# Questions for an antibody facing the YaaA S4 domain

What does the surface under this antibody offer? It is small and mixed: strands carrying both greasy and basic side chains, a helix end rich in lysine, and a loop with acidic and polar groups. It belongs to the S4 domain-containing protein YaaA from bacteria.

Target sequence: MKLKIHTDYITLGQLLKKGDLIQSGGEAKGYLNSVEVLVNGEKDQRRGRKIRPGDVVETNGVRIEVE

The strand residues include M1, K2, L3, K4 and I64. Nearby lie K17, K18 and G19, the loop residues D20 and Q23, then E27, G30 and Y31, with H6 and N60 toward the edges.

The binder is an antibody Fv with a heavy and a light chain, each numbered sequentially.

Starting design: VH: QVQLVQSGAEVKKPGASVKVSCKASGYTFTSHQMHWVRQAPGQGLEWIGKILPLFGRSHFNQKFEDRATLTVDRSTSTVYMELSSLRSEDTAVYYCAKTQVINLLYWGQGTTVTVSS VL: DIQMTQSPSSLSASVGDRVTITCRTSGNIYGDLAWYQQKPGKAPKLLIYNADSLADAVPSRFSGSGSGTDYTLTISSLQPEDFATYYCQHVDSSSYTFGGGTKVEIK

Here is the predicted structure of the unmutated complex.
């Protein structure tokens, strides 16, 4: 599925919230420690990882194409 | 294959409580939001709330905060929605729905709850 | 919370007609809007997400558009299976509000 952003980037933690994978920013660390996340095919656990249009995030059996 | 299977129809009296179950399969239960939506006869869809089983944390429509409870049983991949202090206007079909990203893509079959004297 | 106002509440149309349904929001929702189709006795089915993205296996005669507070679902050529009720929804972590619905009936 595609996820639109309206800034130059959002953080991985913000993406998780925007994608309804977590309910608040405070849950991001717990999610990233418990659930595998791939950014452009490589594992990433940093909630501050910058995600830009064109990036692909894969987690929890879903593929998120950021636009 | 994602499947959401809900418990059977309920008939309740005003003032009682109802607990509807939603058993999930075909995905990682703990890591996806489960939403609850209801529909009164001849009416539109009304969002009740959501729970993330990983943290057990719920968020509700303000209308239901006082009367609704969402719980999980991780061993059976089941979410429970309990609504207390039932009134006749709580008569509805209650749906569970799983998100795909942010959207409600997978829905249970619905559970009819009838509240009557 | 964001309020969602759908219009019209119902409409009558013939097979082959172009149908347009609108959803107006009480504040900017930045395209975080979904459209659902529901037939009697069935759960809703996702049609459109992100205001304009077609969900998997949904026919291309369905399209979504809009921004800010004004959003539109269009059916370019109505088919017999499209007679249903359509709902918009604000899909954001802080708001999960459905519109009141639009019933599309056979003329």
């Amino acid at each position: 599925m595609k996820l639109k952003i309206h800034t130059d980037y959002i953080t991985l933690g913000q993406l998780l919230k925007k994608g309804d994978l977590i309910q608040s920013g405070g849950e991001a660390k717990g999610y990233l420690n418990s659930v595998e996340v791939l950014v452009n095919g490589e594992k990433d656990q940093r909630r501050g990882r910058k995600i830009r249009p064109g990036d692909v995030v894969e987690t929890n059996g879903v593929r998120i194409e950021v636009e | 294959q994602v499947q959401l299977v809900q418990s059977g129809a309920e008939v309740k009296k005003p003032g009682a409580s109802v607990k509807v179950s939603c058993k999930a399969s075909g995905y990682t239960f703990t890591s996806h939001q489960m939403h609850w939506v209801r529909q009164a006869p001849g009416q539109g869809l009304e969002w009740i709330g959501k729970i993330l089983p990983l943290f057990g944390r719920s968020h509700f429509n303000q209308k239901f905060e006082d009367r609704a409870t969402l719980t999980v049983d991780r061993s059976t991949s089941t979410v429970y929605m309990e609504l207390s202090s039932l009134r006749s206007e709580d008569t509805a079909v209650y749906y569970c729905a799983k998100t795909q990203v942010i959207n409600l893509l997978y829905w249970g079959q619905g559970t009819t709850v009838t509240v009557s004297s | 919370d964001i309020q969602m106002t759908q219009s019209p509440s119902s409409l009558s149309a013939s097979v082959g007609d172009r149908v347009t349904i609108t959803c107006r929001t009480s504040g900017n929702i930045y395209g975080d809007l979904a459209w659902y189709q529901q037939k009697p006795g069935k759960a809703p089915k996702l049609l459109i997400y992100n205001a304009d993205s077609l969900a998997d296996a949904v026919p291309s005669r369905f399209s979504g558009s809009g921004s800010g507070t004004d959003y539109t679902l269009t059916i370019s050529s109505l088919q017999p299976e499209d007679f249903a009720t359509y709902y918009c929804q604000h899909v954001d972590s802080s708001s999960y509000t459905f519109g009141g619905g639009t019933k599309v009936e056979i003329k």

Every structure and every effect on binding here comes from a prediction model scoring its own interfaces, not from an experiment, so whether any design truly binds is unknown. The starting design has no pose the model trusts, so its contacts cannot be read. Each candidate changes the best design so far.

## 1. Heavy 58 and light 49

What if heavy S58 in CDR-H2 gains an aromatic ring while light Y49, a framework residue, loses one? The candidate makes two swaps: S to Y at heavy position 58 and Y to S at light position 49. Neither old residue has a readable contact.

Predicted binding is weaker, and the start remains the best design so far. The new residues have no reliable contacts either, so the model offers no reason.

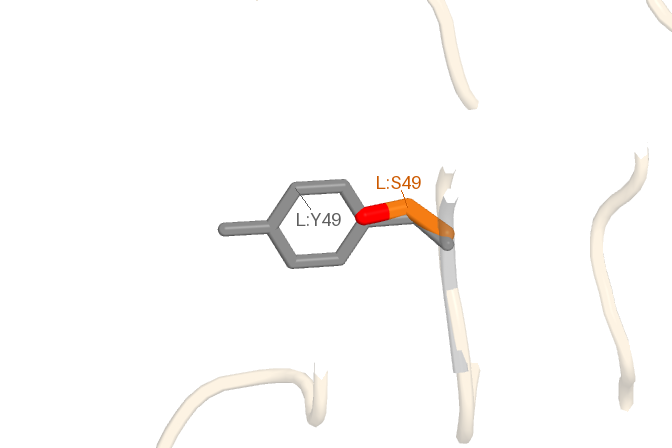
Light Y49S, with the old side chain in gray and the new one in orange; no target residue, which would be blue, is close enough to be drawn. In every panel, a dashed line is a polar contact in that particular model; the text counts only contacts that most of the models share.

## 2. Heavy 35 and light 96

Would greasier side chains help in the middle of the binding site? The swaps are H to L at heavy position 35, in CDR-H1, and Y to L at light position 96, in CDR-L3. What the old pair touches is still unknown.

It comes out weaker in predicted binding, and the start is kept. Without a trustworthy pose, the loss cannot be assigned to either leucine.

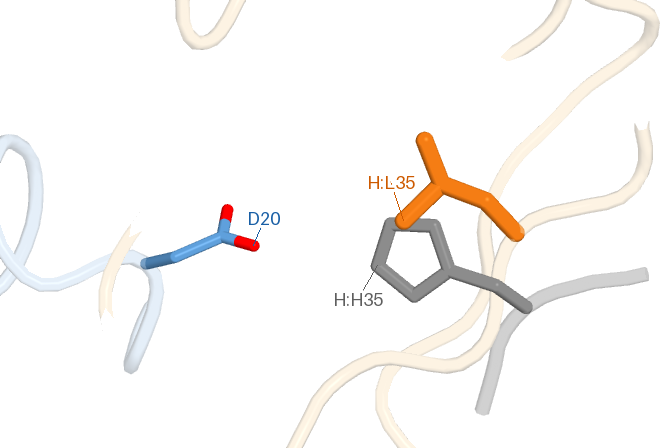
Heavy H35L, shown near target D20.

## 3. Light 49 and light 50

Can the light chain use an acid against a target so rich in lysine? Here Y becomes D at light position 49, and N becomes T at light position 50, in CDR-L2. Again, no old contacts can be read.

The prediction is weaker binding, so the start still stands. Opposite charge sounds attractive, but no settled contact shows the new D49 using it.

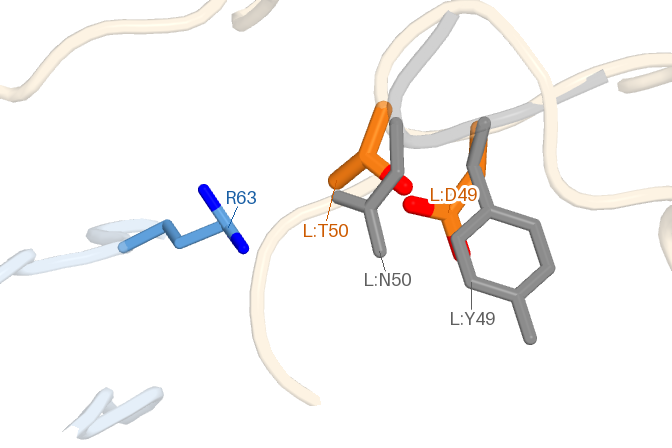
Light Y49D and N50T, with the old binder laid onto the new pose and target R63 drawn.

## 4. Heavy 57

What happens when a long, positively charged side chain gives way to a short polar one? The only swap is R to T at heavy position 57, in CDR-H2. The contacts of R57 are unknown.

Predicted binding is far stronger, and this candidate becomes the best design so far. The interface can now be read: T57 hydrogen-bonds to Q23 through its backbone and also to E27. Since arginine would match E27 in charge, charge does not explain the gain; the smaller size of threonine may.

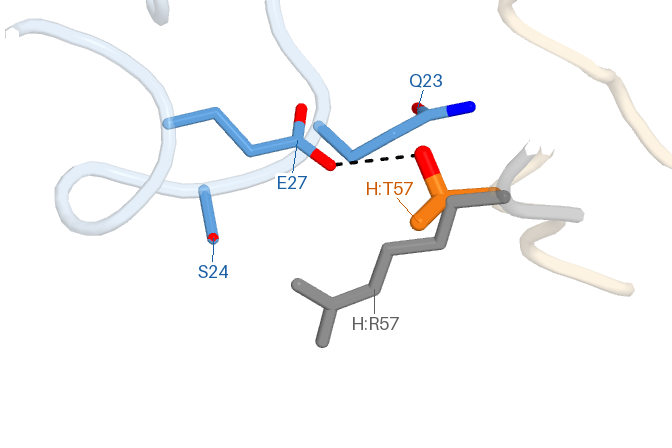
Heavy R57T, with target Q23, S24 and E27.

## 5. Heavy 50 and heavy 57

Could this region take two acids? The swaps are K to E at heavy position 50 and T to E at heavy position 57. The old K50 forms a salt bridge with D20 and both hydrogen-bonds to and packs against Q23; T57 bonds with Q23 and E27.

Predicted binding is much weaker, and the previous best is retained. The confident pose disappears along with these contacts. A likely reason is repulsion, since the new acids would face D20 and E27, though the pair cannot be split.

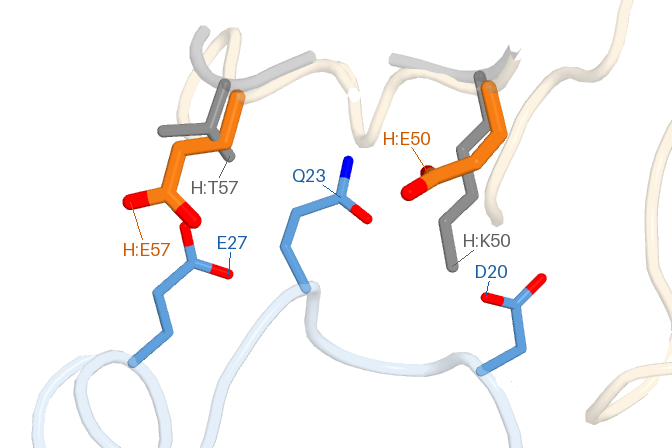
Heavy K50E and T57E laid onto the earlier design's pose, with target D20, Q23 and E27.

## 6. Heavy 103

Does one negative charge matter beside a methionine? N becomes D at heavy position 103, in CDR-H3, where the old asparagine lies against M1.

Yes, by this prediction: binding is weaker, and the swap is dropped. D103 keeps only slight contact with M1, and light D32 loses its hydrogen bond to H6. Probably a charged group suits the nonpolar M1 less well than a neutral one.

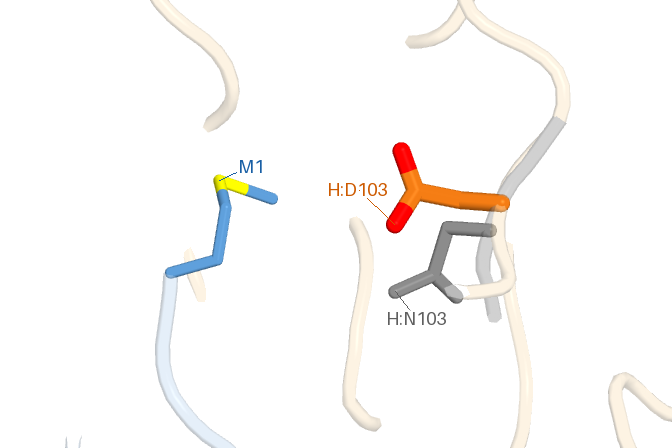
Heavy N103D, beside target M1.

## 7. Heavy 33 and light 30

Can a shorter amide do the work of a longer one? The swaps are Q to N at heavy position 33, in CDR-H1, and Y to N at light position 30, in CDR-L1. Q33 hydrogen-bonds to D20, including its backbone, and to Q23, while packing on D20. Light Y30 rests on H6.

Predicted binding is stronger, and both swaps are carried forward. N33 keeps every listed contact of Q33. N30 still rests on H6 and adds a backbone hydrogen bond to it. Heavy T99 now bonds to and packs on D20, while light Y96 loses its bond there. Asparagine's shared amide chemistry may explain the preserved contacts, but not which swap brings the gain.

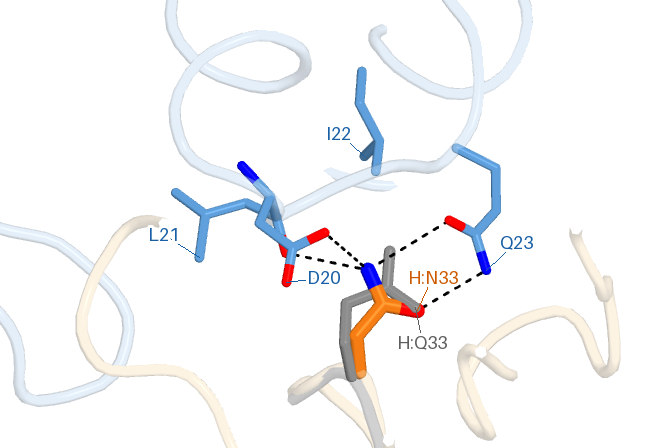
Heavy Q33N, with target D20, L21, I22 and Q23.

## 8. Heavy 52 and light 32

Is a new hydrogen bond worth giving up a charge pair? The candidate has L to T at heavy position 52, in CDR-H2, and D to H at light position 32, in CDR-L1. L52 packs on Q23; light D32 makes a salt bridge with K18.

Predicted binding is much weaker, so the best design so far is unchanged. T52 still packs on Q23 and adds a hydrogen bond, while light H32 keeps only a hydrogen bond to K18. Elsewhere, heavy H32 loses its contacts with N60. Losing the negative charge opposite K18 is a plausible part of the cost, not a proven one.

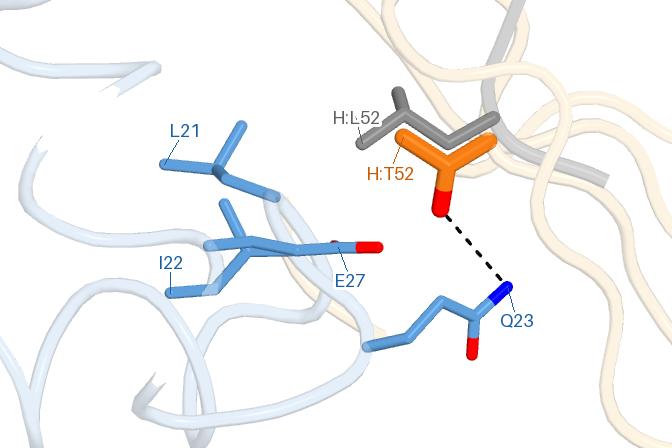
Heavy L52T, with target L21, I22, Q23 and E27.

## 9. Heavy 31

How particular is the edge of the interface? S becomes M at heavy position 31, in CDR-H1. The serine makes hydrogen bonds to N60, one of them through its backbone.

Predicted binding is essentially unchanged, and the swap is not adopted. M31 retains the backbone bond and packs on V35 and N60, but heavy L54 loses its contact with Y31. Nonpolar contact may be compensating for lost polar contact.

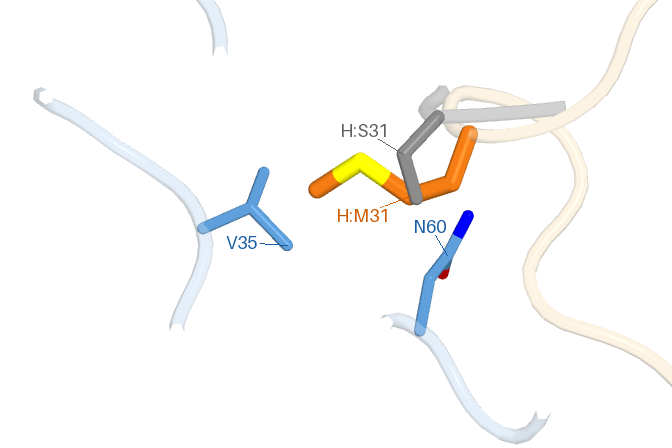
Heavy S31M, with target V35 and N60.

## 10. Heavy 101 and heavy 102

Should CDR-H3 be trimmed at one position and enlarged at the next? The swaps are V to A at heavy position 101 and I to Y at heavy position 102. V101 packs on M1 and I64; I102 packs on D20.

The predicted binding is weaker, and neither swap is kept. A101 reaches only M1. Y102 hydrogen-bonds to the backbone of K2 and packs on L3 and G19, but light S93 and S94 lose their hydrogen bonds to K17. Alanine's smaller nonpolar surface may contribute.

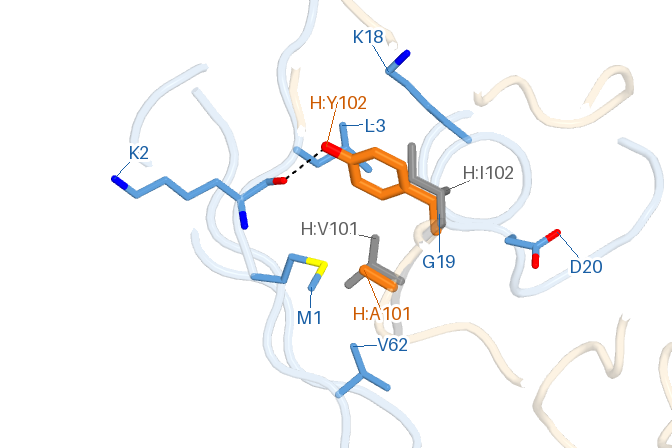
Heavy V101A and I102Y, with target M1, K2, L3, K18, G19, D20 and V62.

## 11. Light 94 and light 96

If a serine already bonds to a lysine, would an acid be better? In CDR-L3, S becomes E at light position 94 and Y becomes H at light position 96. S94 hydrogen-bonds to K17, and Y96 only grazes D20.

Predicted binding is weaker, and the best design so far remains. E94 does form a salt bridge with K17, but H96 has no lasting contact, and light S93 exchanges its bond to the K17 backbone for packing. The favorable charge match does not explain the loss.

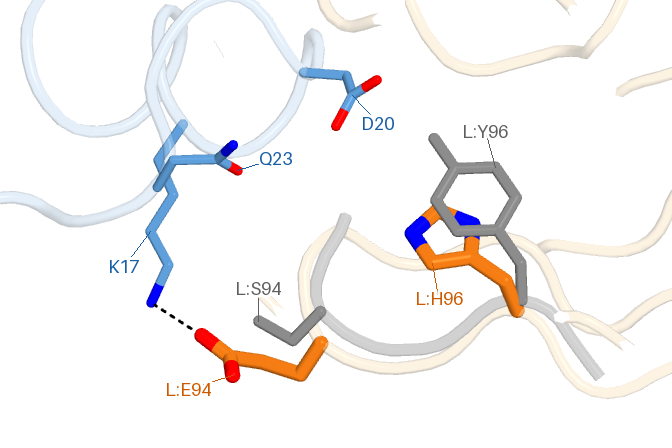
Light S94E and Y96H, with target K17, D20 and Q23.

## 12. Heavy 102 and light 52

What if one side chain is trimmed and another loses its charge? The swaps are I to V at heavy position 102 and D to N at light position 52, in CDR-L2. I102 packs on D20, and D52 has a salt bridge with K4.

Predicted binding is stronger, and both swaps join the best design so far. V102 packs on G19 as well as D20, and light S93 now packs on D20. N52 has no steady contact, and light N50 loses a backbone bond to K4. Valine's smaller size may allow a closer fit, but the pair is not separated.

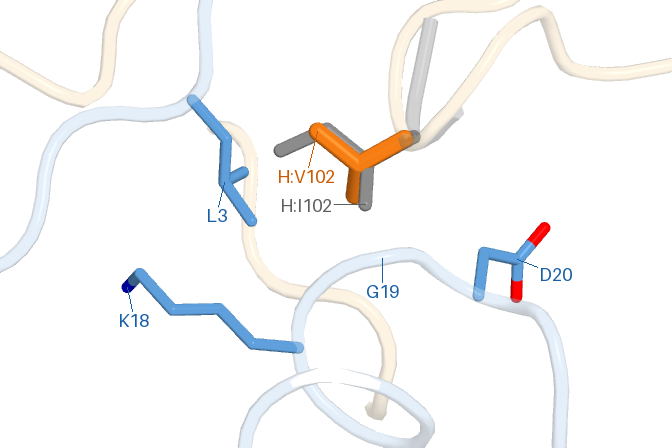
Heavy I102V, with target L3, K18, G19 and D20.

## 13. Light 49 and light 50, again

Does the light chain need tyrosine's hydroxyl, or asparagine's amide? The swaps are Y to F at light position 49 and N to T at light position 50. Y49 packs on M1 and K2; the N50 side chain hydrogen-bonds to the K2 backbone and packs on K4.

Predicted binding is much weaker, and the old pair stays. F49 keeps its packing. T50 still packs on K4 and makes a backbone bond there, but the bond to K2 is gone. Across the interface, heavy F55, V101 and V102 each lose a contact. Losing the asparagine's amide may matter.

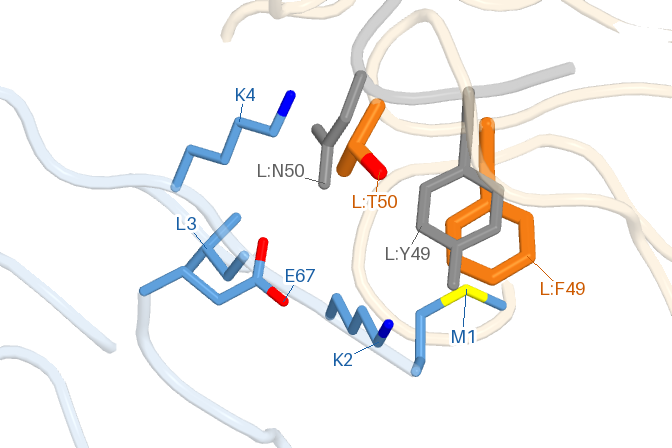
Light Y49F and N50T, with target M1, K2, L3, K4 and E67.

## 14. Heavy 55 and light 49

Can one aromatic shrink while another grows? Here F becomes V at heavy position 55, in CDR-H2, and Y becomes W at light position 49. F55 packs on E27, G30 and Y31; Y49 packs on M1 and K2.

Much weaker binding is predicted, and the best design so far is untouched. The model no longer gives a confident pose, so no new contacts can be read. Valine offers less surface than phenylalanine, a possible cause, but the larger tryptophan could also be responsible.

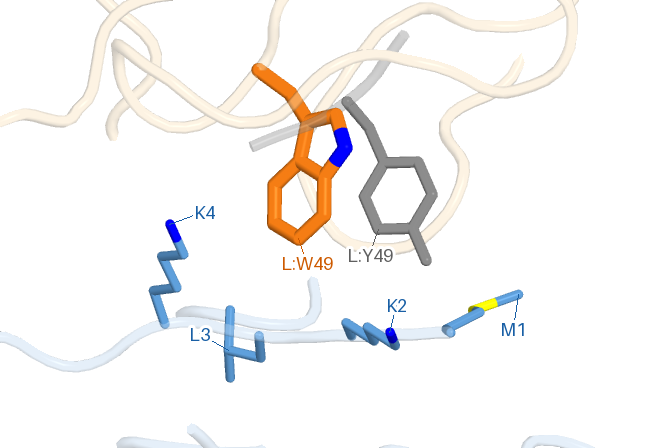
Light Y49W, with target M1, K2, L3 and K4.

## 15. Heavy 51 and light 93

How much can a serine matter? The swaps are I to E at heavy position 51, in CDR-H2, and S to G at light position 93. I51 scarcely meets Q23, whereas the S93 side chain hydrogen-bonds to the K17 backbone and packs on D20.

Predicted binding is weaker, and the candidate is set aside. E51 touches Q23 as lightly as before; G93 has only faint contact with K17 and K18. Glycine has no side chain to replace serine's hydrogen bond, a likely contributor. New bonds from light N30, N50 and Y96 do not make up the difference.

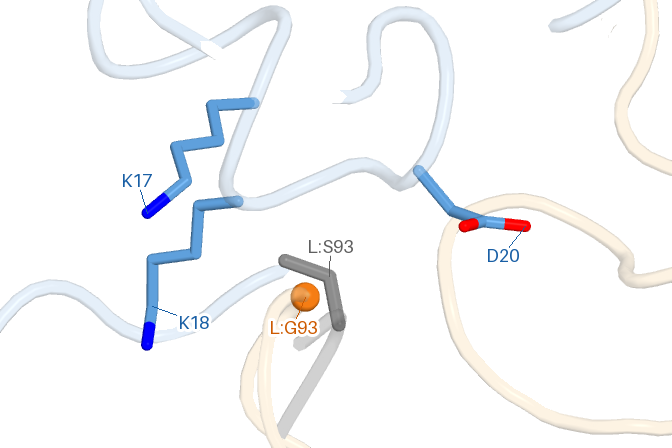
Light S93G, with target K17, K18 and D20.

## 16. Heavy 55 and heavy 101

Will other nonpolar side chains serve equally well? The swaps are F to M at heavy position 55 and V to L at heavy position 101. F55 packs on E27, G30 and Y31; V101 packs on M1, L3, G19 and I64.

Predicted binding is weaker, and the best design so far stays. M55 just brushes G30 and Y31. L101 packs on M1, K2, L3 and I64, but no longer on G19. Heavy H32 also loses its hydrogen bonds to N60. Methionine lacks phenylalanine's flat aromatic ring, which may be part of the reason.

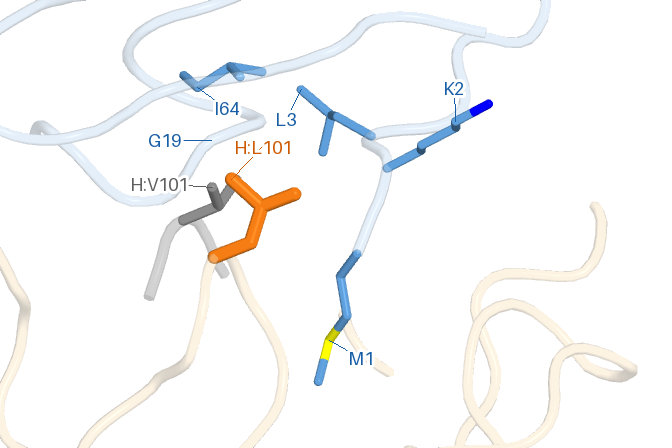
Heavy V101L, with target M1, K2, L3, G19 and I64.

## 17. Heavy 31 and light 49

What remains if the edge residue gains a methyl group and the framework tyrosine loses its hydroxyl? The swaps are S to T at heavy position 31 and Y to F at light position 49. S31 makes a backbone hydrogen bond to N60; Y49 packs on M1 and K2.

Predicted binding is about level, and the swaps are not carried forward. T31 keeps the backbone bond and adds another to N60. F49 packs only on M1, and heavy V101 loses L3. These small gains and losses may simply offset each other.

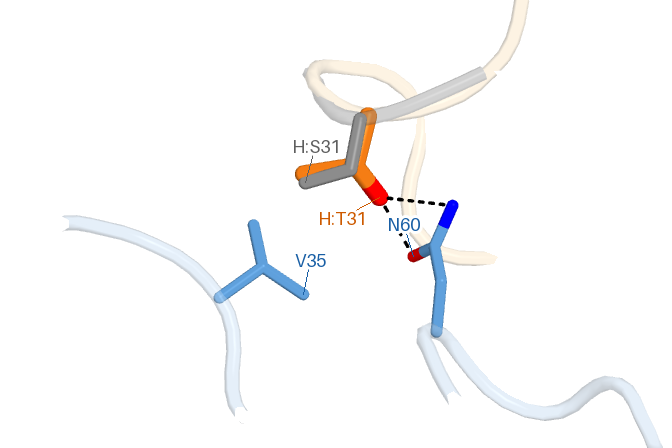
Heavy S31T, with target V35 and N60.

## What does this target want from a binder?

The best design overall is the one reached with V at heavy 102 and N at light 52, which also carries T57 and N33 in the heavy chain and N30 in the light. Its predicted binding is far stronger than the start's, with a confident modelled interface.

Final design: VH: QVQLVQSGAEVKKPGASVKVSCKASGYTFTSHNMHWVRQAPGQGLEWIGKILPLFGTSHFNQKFEDRATLTVDRSTSTVYMELSSLRSEDTAVYYCAKTQVVNLLYWGQGTTVTVSS VL: DIQMTQSPSSLSASVGDRVTITCRTSGNINGDLAWYQQKPGKAPKLLIYNANSLADAVPSRFSGSGSGTDYTLTISSLQPEDFATYYCQHVDSSSYTFGGGTKVEIK

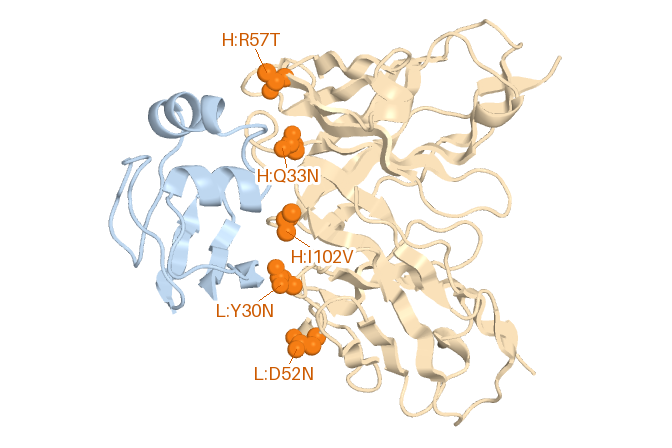
The whole final complex, with the target in pale blue, the binder in pale orange and the side chains that differ from the start as orange spheres.

The predictions favor a heavy chain centered on D20 and Q23. Positive K50 and polar N33, H35 and T99 all suit acidic D20, and K50 and N33 also reach Q23. At position 57, small, polar threonine is the clearest preference, because its swap from arginine was tested alone. Acids at 50 and 57 are best avoided, though they were tested only together.

Beside E27, G30 and Y31, the predictions favor aromatic F55; both smaller or non-aromatic replacements came in weaker pairs. Against M1 and its neighbors, V101 looks well sized, and N103 should stay neutral. V102 appears in a stronger pair, Y102 in a weaker one.

On the light chain, D32 suits K18 by charge, while S93 and S94 suit K17 through hydrogen bonds. More charge is not automatically better: E94 gains a salt bridge in a weaker pair. N50 deserves keeping, since both pairs with threonine there are weaker. Y49 seems to tolerate phenylalanine, given the level result with T31, so N50T is the likelier culprit in the earlier F49 pair. Heavy 31 is forgiving: serine, methionine and threonine all fare about equally.